# Side-chain swaps in a nanobody against an ADF-H domain

The target is an ADF-H domain-containing protein from Cryptophyceae.

Target sequence: MASGVGVADDCVSVFNDLKLKHSMKYIVYNMNDKMTEIQVMKTGGKEATYEEFLKELPENDCRYGVFDVEYTDPKTKASRNKIAFFIWCPDTAKVRTKMIFASSKDELKKRLVGIACEVQGSDAGDVALETVVDRLQQI

Starting nanobody, numbered sequentially along the chain: QVQLQESGGGLVQPGGSLRLSCAASGSDIRLYLMGWYRQPPGKQREWVATILNDGTLWYADSVKGRFAISRDNAKNTVYLQMNDLKPEDTAVYYCNAFRGLEDSWGQGTQVTVSS

Computed backbone of the complex, before any changes:
């Protein structure tokens, strides 16, 4: 059930390019100025790093994101990739903005088939790479 | 478009309780982020509590543990139970219904906490 917020068509098509073509490492989503539509804000190319992705998560505003995380499978010791979904809502973001992002999350996520885990972040510790990798290794 | 009418405000002593009601008409409250805001004397309106459309409850730090937001879908009504009231809770309390471009407000109900 959406808060009246739509999802722009390219949110899904750009995600499918990431998932199927491996053409980029991350996508950052925001909302339009009127908070009525989720849209692609930025993508990171094939060589983008996790640190570059984290720079796109502002201290005072909300974002959604996806990152194609590479990690070592603890059982097989093989390199693995899994897509993590992020909802970034820091404490200093406007409360209404945080509520709109929280209530709209499932509308976006349901269209992004293939997400392995969801990361909720309000500070750098929540989104640290080792934290995310630990989550992915447990599934 | 949803229309909102608050009730239940009044004068109460510190430590007392009040229950505010927000009766909605014209649309189902489950479609909205339903919330309470307040405007203390001489200050800007501030957020108090919201019930998200999936039922999740959010509270401002200043009221957490003392206030409880709830809804009755059959009566299309949202409530704010206010316990352990303090003088700083004195304000006009407004009900808000938010959905996309819809941002509807009631007329407000006065809550005064004074000895």

All structures here, and all verdicts on whether a swap strengthens or weakens binding, come from computation rather than measurement.

## CDR3 and CDR2 of the nanobody

Trial 1 makes the swap G100R in CDR3 of the starting design, the first incumbent. Under G100R, predicted affinity for the target drops sharply. The binder's Gly100 only grazes target Ser3, Gly4 and Thr36, and with arginine the complex cannot be modelled reliably. These uncharged residues may offer little to a long, positively charged side chain. Gly100 stays.

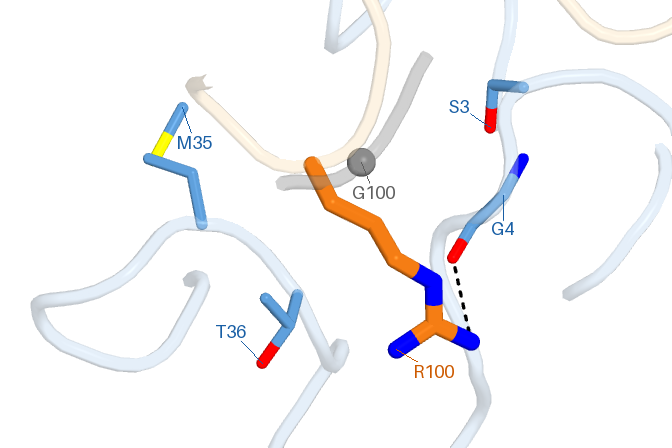
G100R near target Ser3, Gly4, Met35 and Thr36, with the old side chain in gray, the new one in orange and target residues in blue. Each close-up shows one of several predicted models, with close polar atoms joined by dashes; the text counts only contacts that most of the models share.

In trial 2, if L52Y is engineered into CDR2, the target is expected to find the binder a far looser partner. The binder's Leu52 rests against target Met99, a hydrophobic helix residue, whereas the tyrosine variant finds no dependable binding position. A rigid ring may be too bulky where the smaller leucine fits. Leucine is retained.

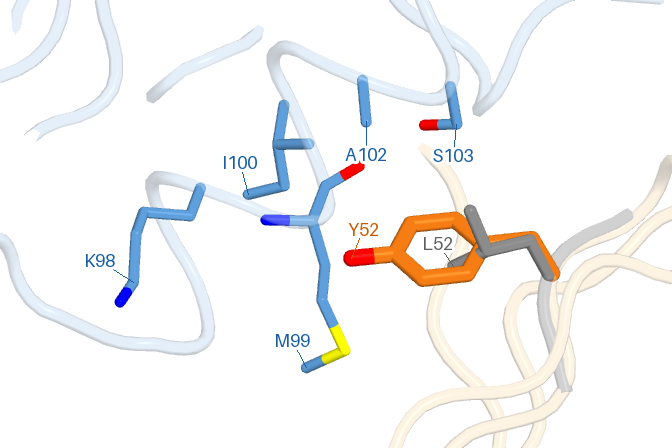
L52Y, with the variant overlaid on the earlier pose, beside target Lys98, Met99, Ile100, Ala102 and Ser103.

If we introduce D103S in CDR3 for trial 3, we see much looser predicted binding. The binder's Asp103 forms a salt bridge with target Arg96. Serine is shorter and uncharged, and the variant yields no trustworthy model of the complex. The charge pair therefore appears to be an important anchor, and the incumbent keeps it.

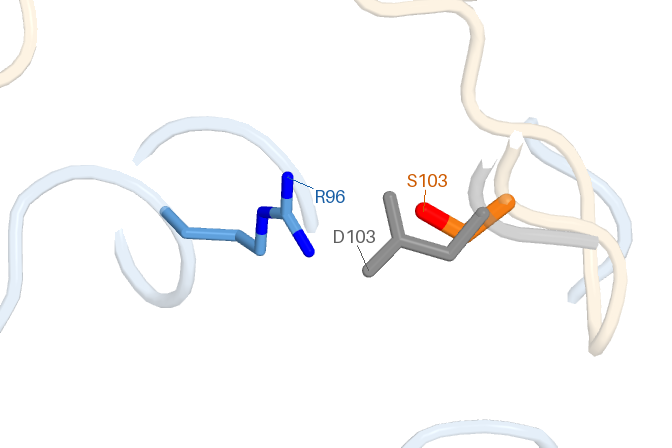
D103S, with the variant overlaid on the earlier pose, beside target Arg96.

## CDR1 and CDR2 at the target's helix and N-terminus

Under L33F, the CDR1 swap of trial 4, computed affinity rises steeply. The binder's Leu33 lies against target Met99 and Ile100. Phenylalanine keeps both and extends to target Ser103, although framework Trp47 loses touch with Met99. The broader ring plausibly covers this hydrophobic stretch of helix more completely. The Phe33 design becomes the incumbent.

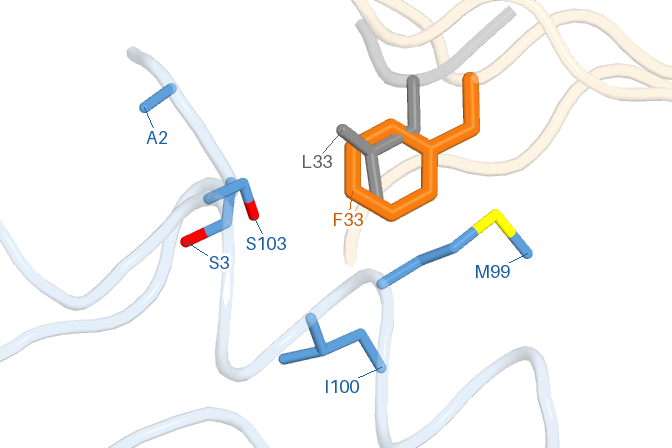
L33F with target Ala2, Ser3, Met99, Ile100 and Ser103.

If L52F is built into the new incumbent, as in trial 5, the target is predicted to hold it more loosely. Phe52 keeps leucine's contact with target Met99 and adds Ser103, and the binder's Trp47 returns to Met99. However, the binder's Phe33 comes away from target Ile100, perhaps crowded by the added ring. Both aromatic swaps at 52 fare worse than leucine, which points to bulk as a problem even without tyrosine's hydroxyl. Leu52 remains.

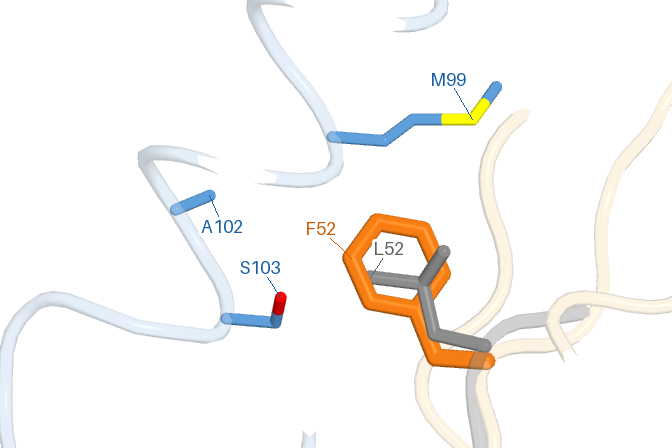
L52F with target Met99, Ala102 and Ser103.

Trial 6 introduces N53V in CDR2, and the modelled binding is tighter. In the incumbent, the binder's Asn53 hydrogen-bonds to the backbone of target Met1 and Ala2. Valine gives up those bonds and sits against target Ser3, while the binder's Trp47 and Phe98 both come into contact with target Met99. Hydrogen bonds to an exposed chain end may be worth little, and a compact side chain may let the binder settle better on the helix. Val53 joins Phe33 in the incumbent.

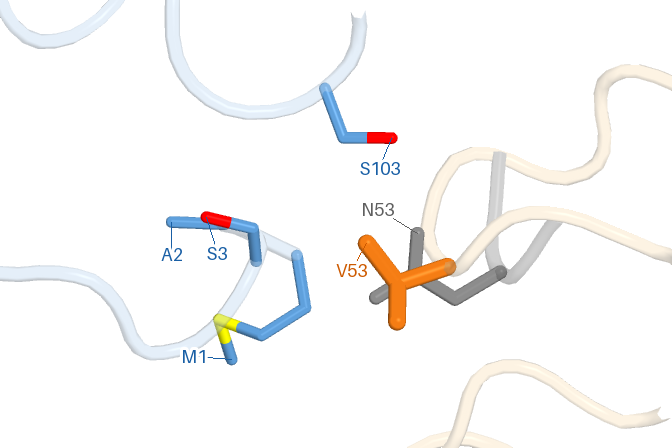
N53V with target Met1, Ala2, Ser3 and Ser103.

Under V53H in trial 7, predicted affinity goes down. Histidine touches target Ser3 just as valine does, but the binder's Trp47 and Phe98 lose their contacts with target Met99. These are the contacts that arrived with valine, so position 53 seems to matter through its effect on packing elsewhere. Neither polar residue, asparagine or histidine, supports that packing as well. Valine is kept.

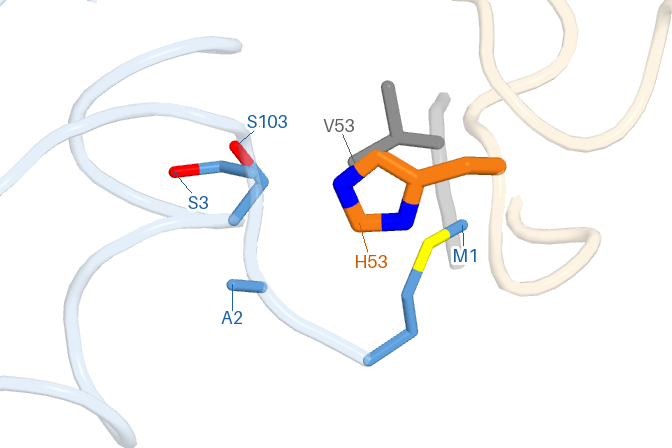
V53H with target Met1, Ala2, Ser3 and Ser103.

## Along the CDR1 and CDR2 surface

If T50K is engineered into CDR2 in trial 8, the computed result is a much looser partner for the target. The binder's Thr50 sits against target Met99, and with lysine no reliable bound arrangement emerges. Lysine would bring a charge up to a hydrophobic side chain, close to the positive target Arg96, and either could be costly. The incumbent is unchanged.

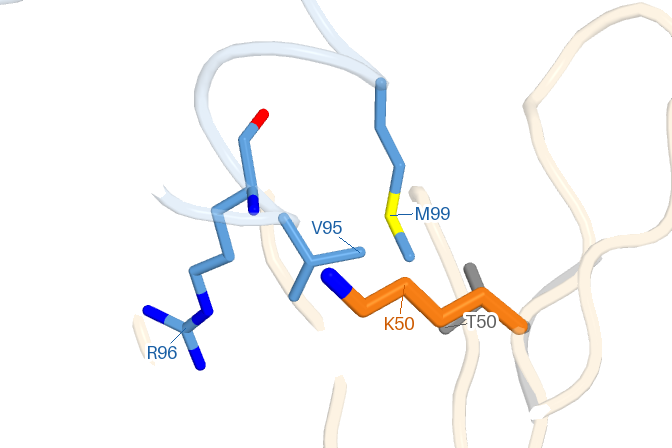
T50K, with the variant overlaid on the earlier pose, beside target Val95, Arg96 and Met99.

If we introduce L31R in CDR1 for trial 9, predicted binding is far looser. Neither leucine nor arginine at binder position 31 makes a lasting contact with the target, so the contacts do not explain this result. An effect on the shape of CDR1, which also carries Phe33, is possible but unproven. Leu31 stays.

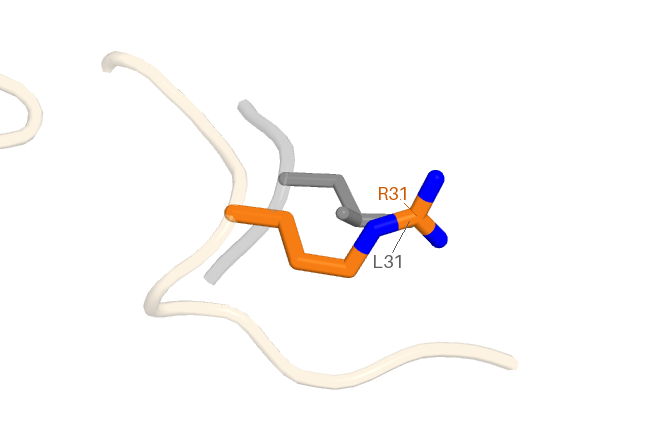
L31R, with no target residue near enough to be drawn.

Under W58Q, the CDR2 swap of trial 10, modelled affinity falls steeply. The binder's Trp58 lies across target Lys98, Met99 and Ala102, and the glutamine variant cannot be placed on the target with any certainty. The wide indole ring can cover methionine, alanine and the hydrocarbon stem of lysine together, which a smaller, polar amide is unlikely to match. Tryptophan is retained.

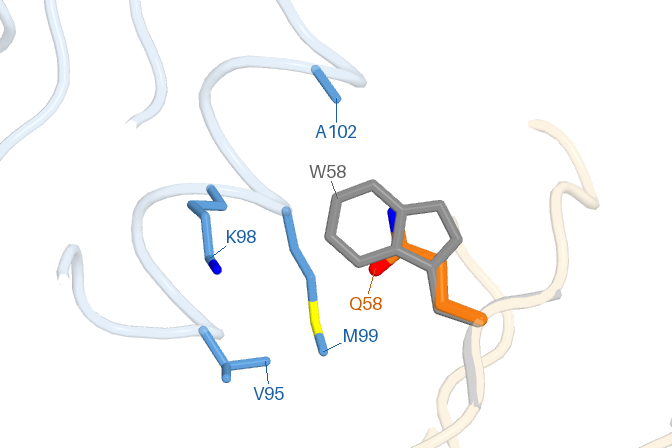
W58Q with target Val95, Lys98, Met99 and Ala102.

## CDR3 and the target's loops

With L101K engineered into CDR3 in trial 11, the target is expected to find the binder a looser partner. The binder's Leu101 leans on target Lys34, whereas lysine merely brushes Lys34 and Thr36. Leucine probably uses the nonpolar part of the target's lysine, and a second positive charge would tend to keep its distance. The incumbent keeps Leu101.

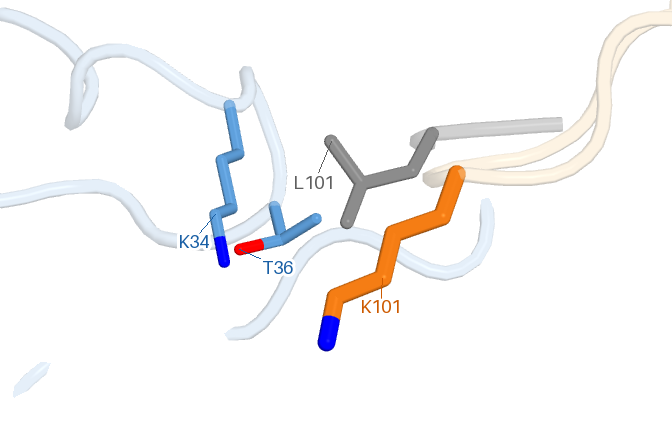
L101K with target Lys34 and Thr36.

If we introduce G100L next door for trial 12, we see tighter predicted binding. In the incumbent, the binder's Gly100 has only glancing contact with target Lys34 and Thr36. Leucine settles against target Gly4, Val5 and Thr36, spanning the N-terminal segment and the neighbouring loop. Set beside the arginine of trial 1, this suggests room for a side chain that is nonpolar and moderate in size. The incumbent now carries Phe33, Val53 and Leu100.

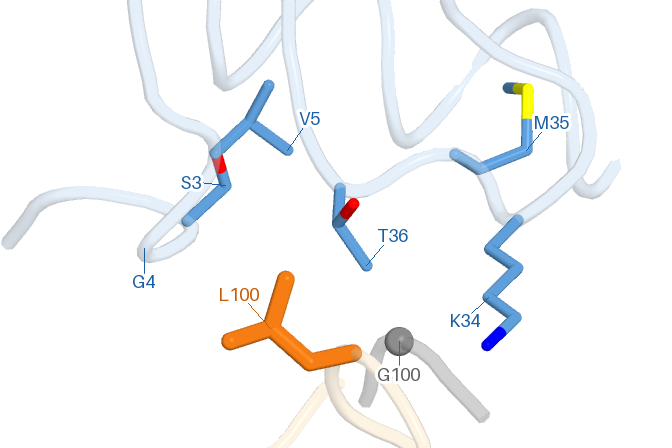
G100L with target Ser3, Gly4, Val5, Lys34, Met35 and Thr36.

## The helix face and adjoining loops

Under F33L in trial 13, which restores the starting CDR1 residue, computed affinity goes down sharply. The binder's Phe33 now touches target Ser3, Met99, Ile100 and Ser103, of which leucine retains only Ser103. The losses spread to CDR3: Asn96 gives up its hydrogen bond to target Arg96, Phe98 leaves target Met99, and Leu100 leaves target Val5. The ring thus appears to steady the wider interface, even with the other carried swaps in place. Phe33 stays.

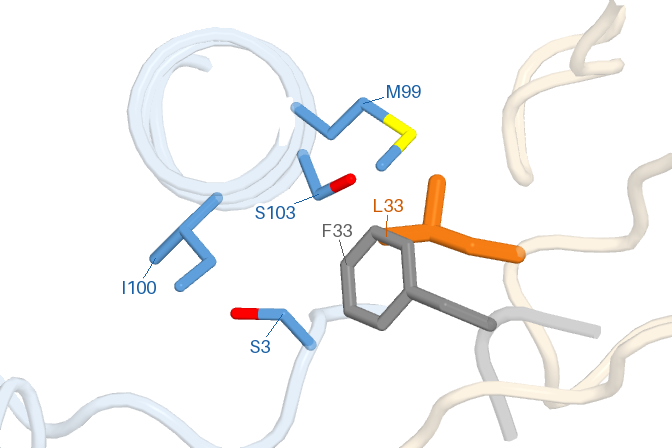
F33L with target Ser3, Met99, Ile100 and Ser103.

If T50V is engineered into CDR2, as in trial 14, the binder is predicted to be a far looser partner. Valine touches target Met99 as threonine does, and the binder's Leu52 regains contact with that residue. Yet the binder's Trp47 and Phe98 lose Met99, and Phe33 loses target Ser3. Valine is nearly the shape of threonine, with a methyl in place of the hydroxyl, so that hydroxyl may help organize the neighbouring side chains. The contact at position 50 itself does not explain so large a drop. Threonine is kept.

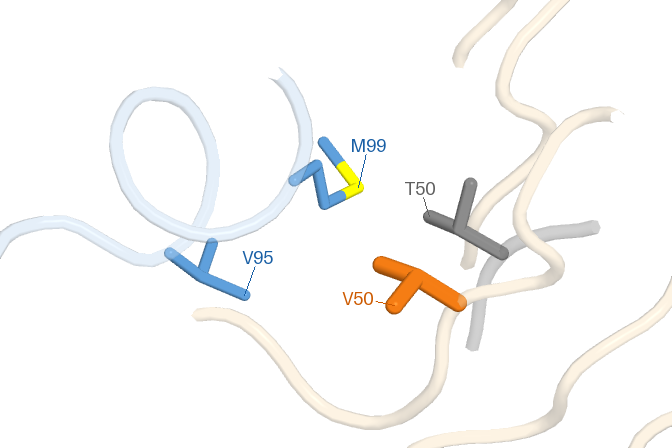
T50V with target Val95 and Met99.

Trial 15 introduces L100Y in CDR3, and modelled binding is much looser. Tyrosine keeps leucine's contacts with target Gly4 and Thr36 but misses Val5. The binder's Phe33 also parts from target Ser3, and Leu101 from target Thr36. A long, flat ring with a polar tip seems to fit between these target loops less well than a branched aliphatic group. Leu100 remains in the incumbent.

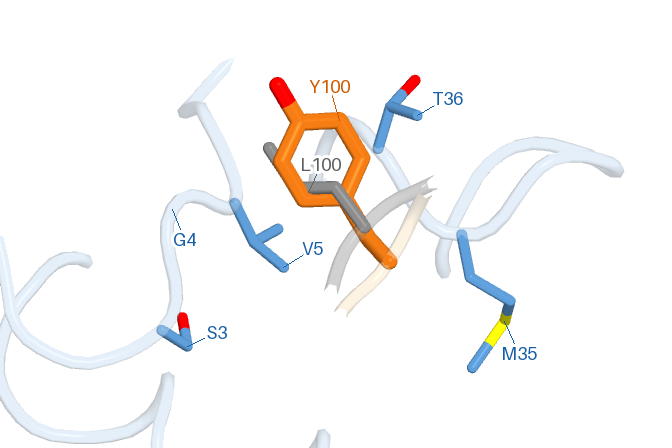
L100Y with target Ser3, Gly4, Val5, Met35 and Thr36.

Under T50Y in trial 16, predicted affinity goes down. Tyrosine keeps threonine's contact with target Met99, reaches target Val95 and hydrogen-bonds to target Arg96. The binder's Leu52 also gains Met99 and Trp58 gains Val95, but Trp47 loses Met99 and Leu100 loses target Val5. The added contacts apparently do not repay the rearrangement. With lysine, valine and tyrosine all faring worse, position 50 seems to suit a residue that is both small and polar, and Thr50 stays.

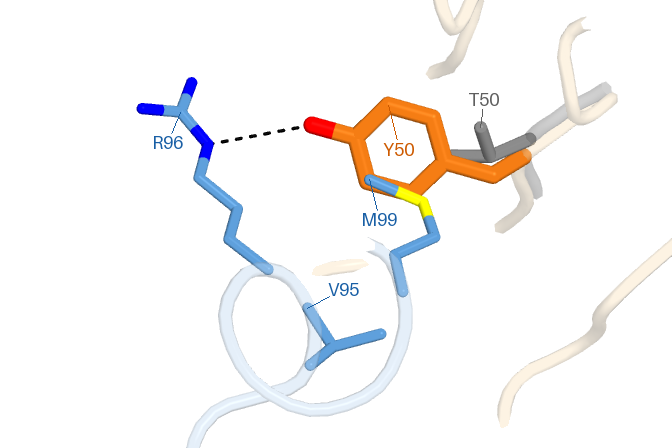
T50Y with target Val95, Arg96 and Met99.

If F33A is engineered into CDR1 in trial 17, the target is expected to hold the binder far more loosely. Where the binder's Phe33 meets target Ser3, Met99, Ile100 and Ser103, alanine only skims Met99. The nanobody shifts on the target, with its Trp47 leaving Met99 and its Leu100 leaving Gly4 and Thr36. As with leucine, the smaller side chain probably leaves too much space unfilled. The incumbent keeps phenylalanine.

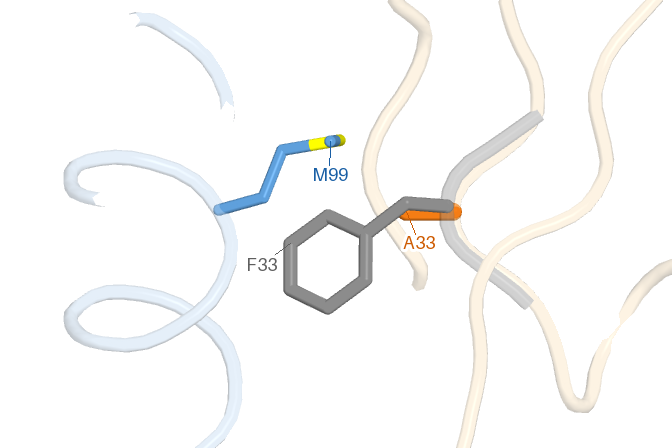
F33A near target Met99, with the old binder overlaid on the new pose.

## The resulting interface

The best design overall is the incumbent from trial 12, carrying L33F, N53V and G100L. It is predicted to bind far better than the starting nanobody, and its interface is modelled with confidence.

Final sequence: QVQLQESGGGLVQPGGSLRLSCAASGSDIRLYFMGWYRQPPGKQREWVATILVDGTLWYADSVKGRFAISRDNAKNTVYLQMNDLKPEDTAVYYCNAFRLLEDSWGQGTQVTVSS

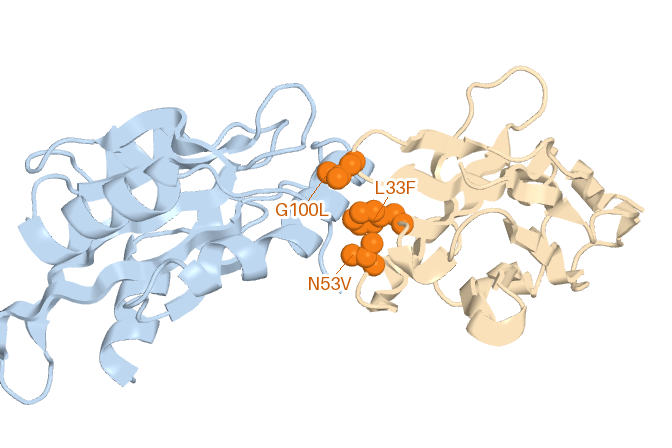
The whole final complex, with the target in pale blue, the binder in pale orange and side chains that differ from the start as orange spheres.

## What the target wants from a binder

The predictions favor a close hydrophobic fit around target Met99 and its helix. The binder's Phe33, Trp47, Thr50, Trp58 and Phe98 all meet that methionine. Position 33 does best with phenylalanine and position 58 with the broad ring of tryptophan, while position 50 prefers the small, polar threonine. Trp47 and Phe98 were not varied, so their role is inferred from contacts alone. Target Arg96 supplies the polar anchor, pairing with the negative charge of binder Asp103 and hydrogen-bonding to binder Asn96.

At the target's loops, the predictions favor aliphatic side chains. The binder's Leu100 fits against target Gly4, Val5 and Thr36, and Leu101 against Lys34 and Thr36. Binder Val53 suits the target's N-terminus, though its exact partner varies, being Met1 in the final model and Ser3 earlier.

The predictions disfavor added positive charge at binder positions 31, 50, 100 and 101, aromatic rings at 50, 52 and 100, and asparagine or histidine at 53. They also disfavor shrinking 33 or 58, removing the charge at 103, and even the modest exchange of threonine for valine at 50. Extra contacts at a swapped residue help only when the surrounding fit is largely preserved.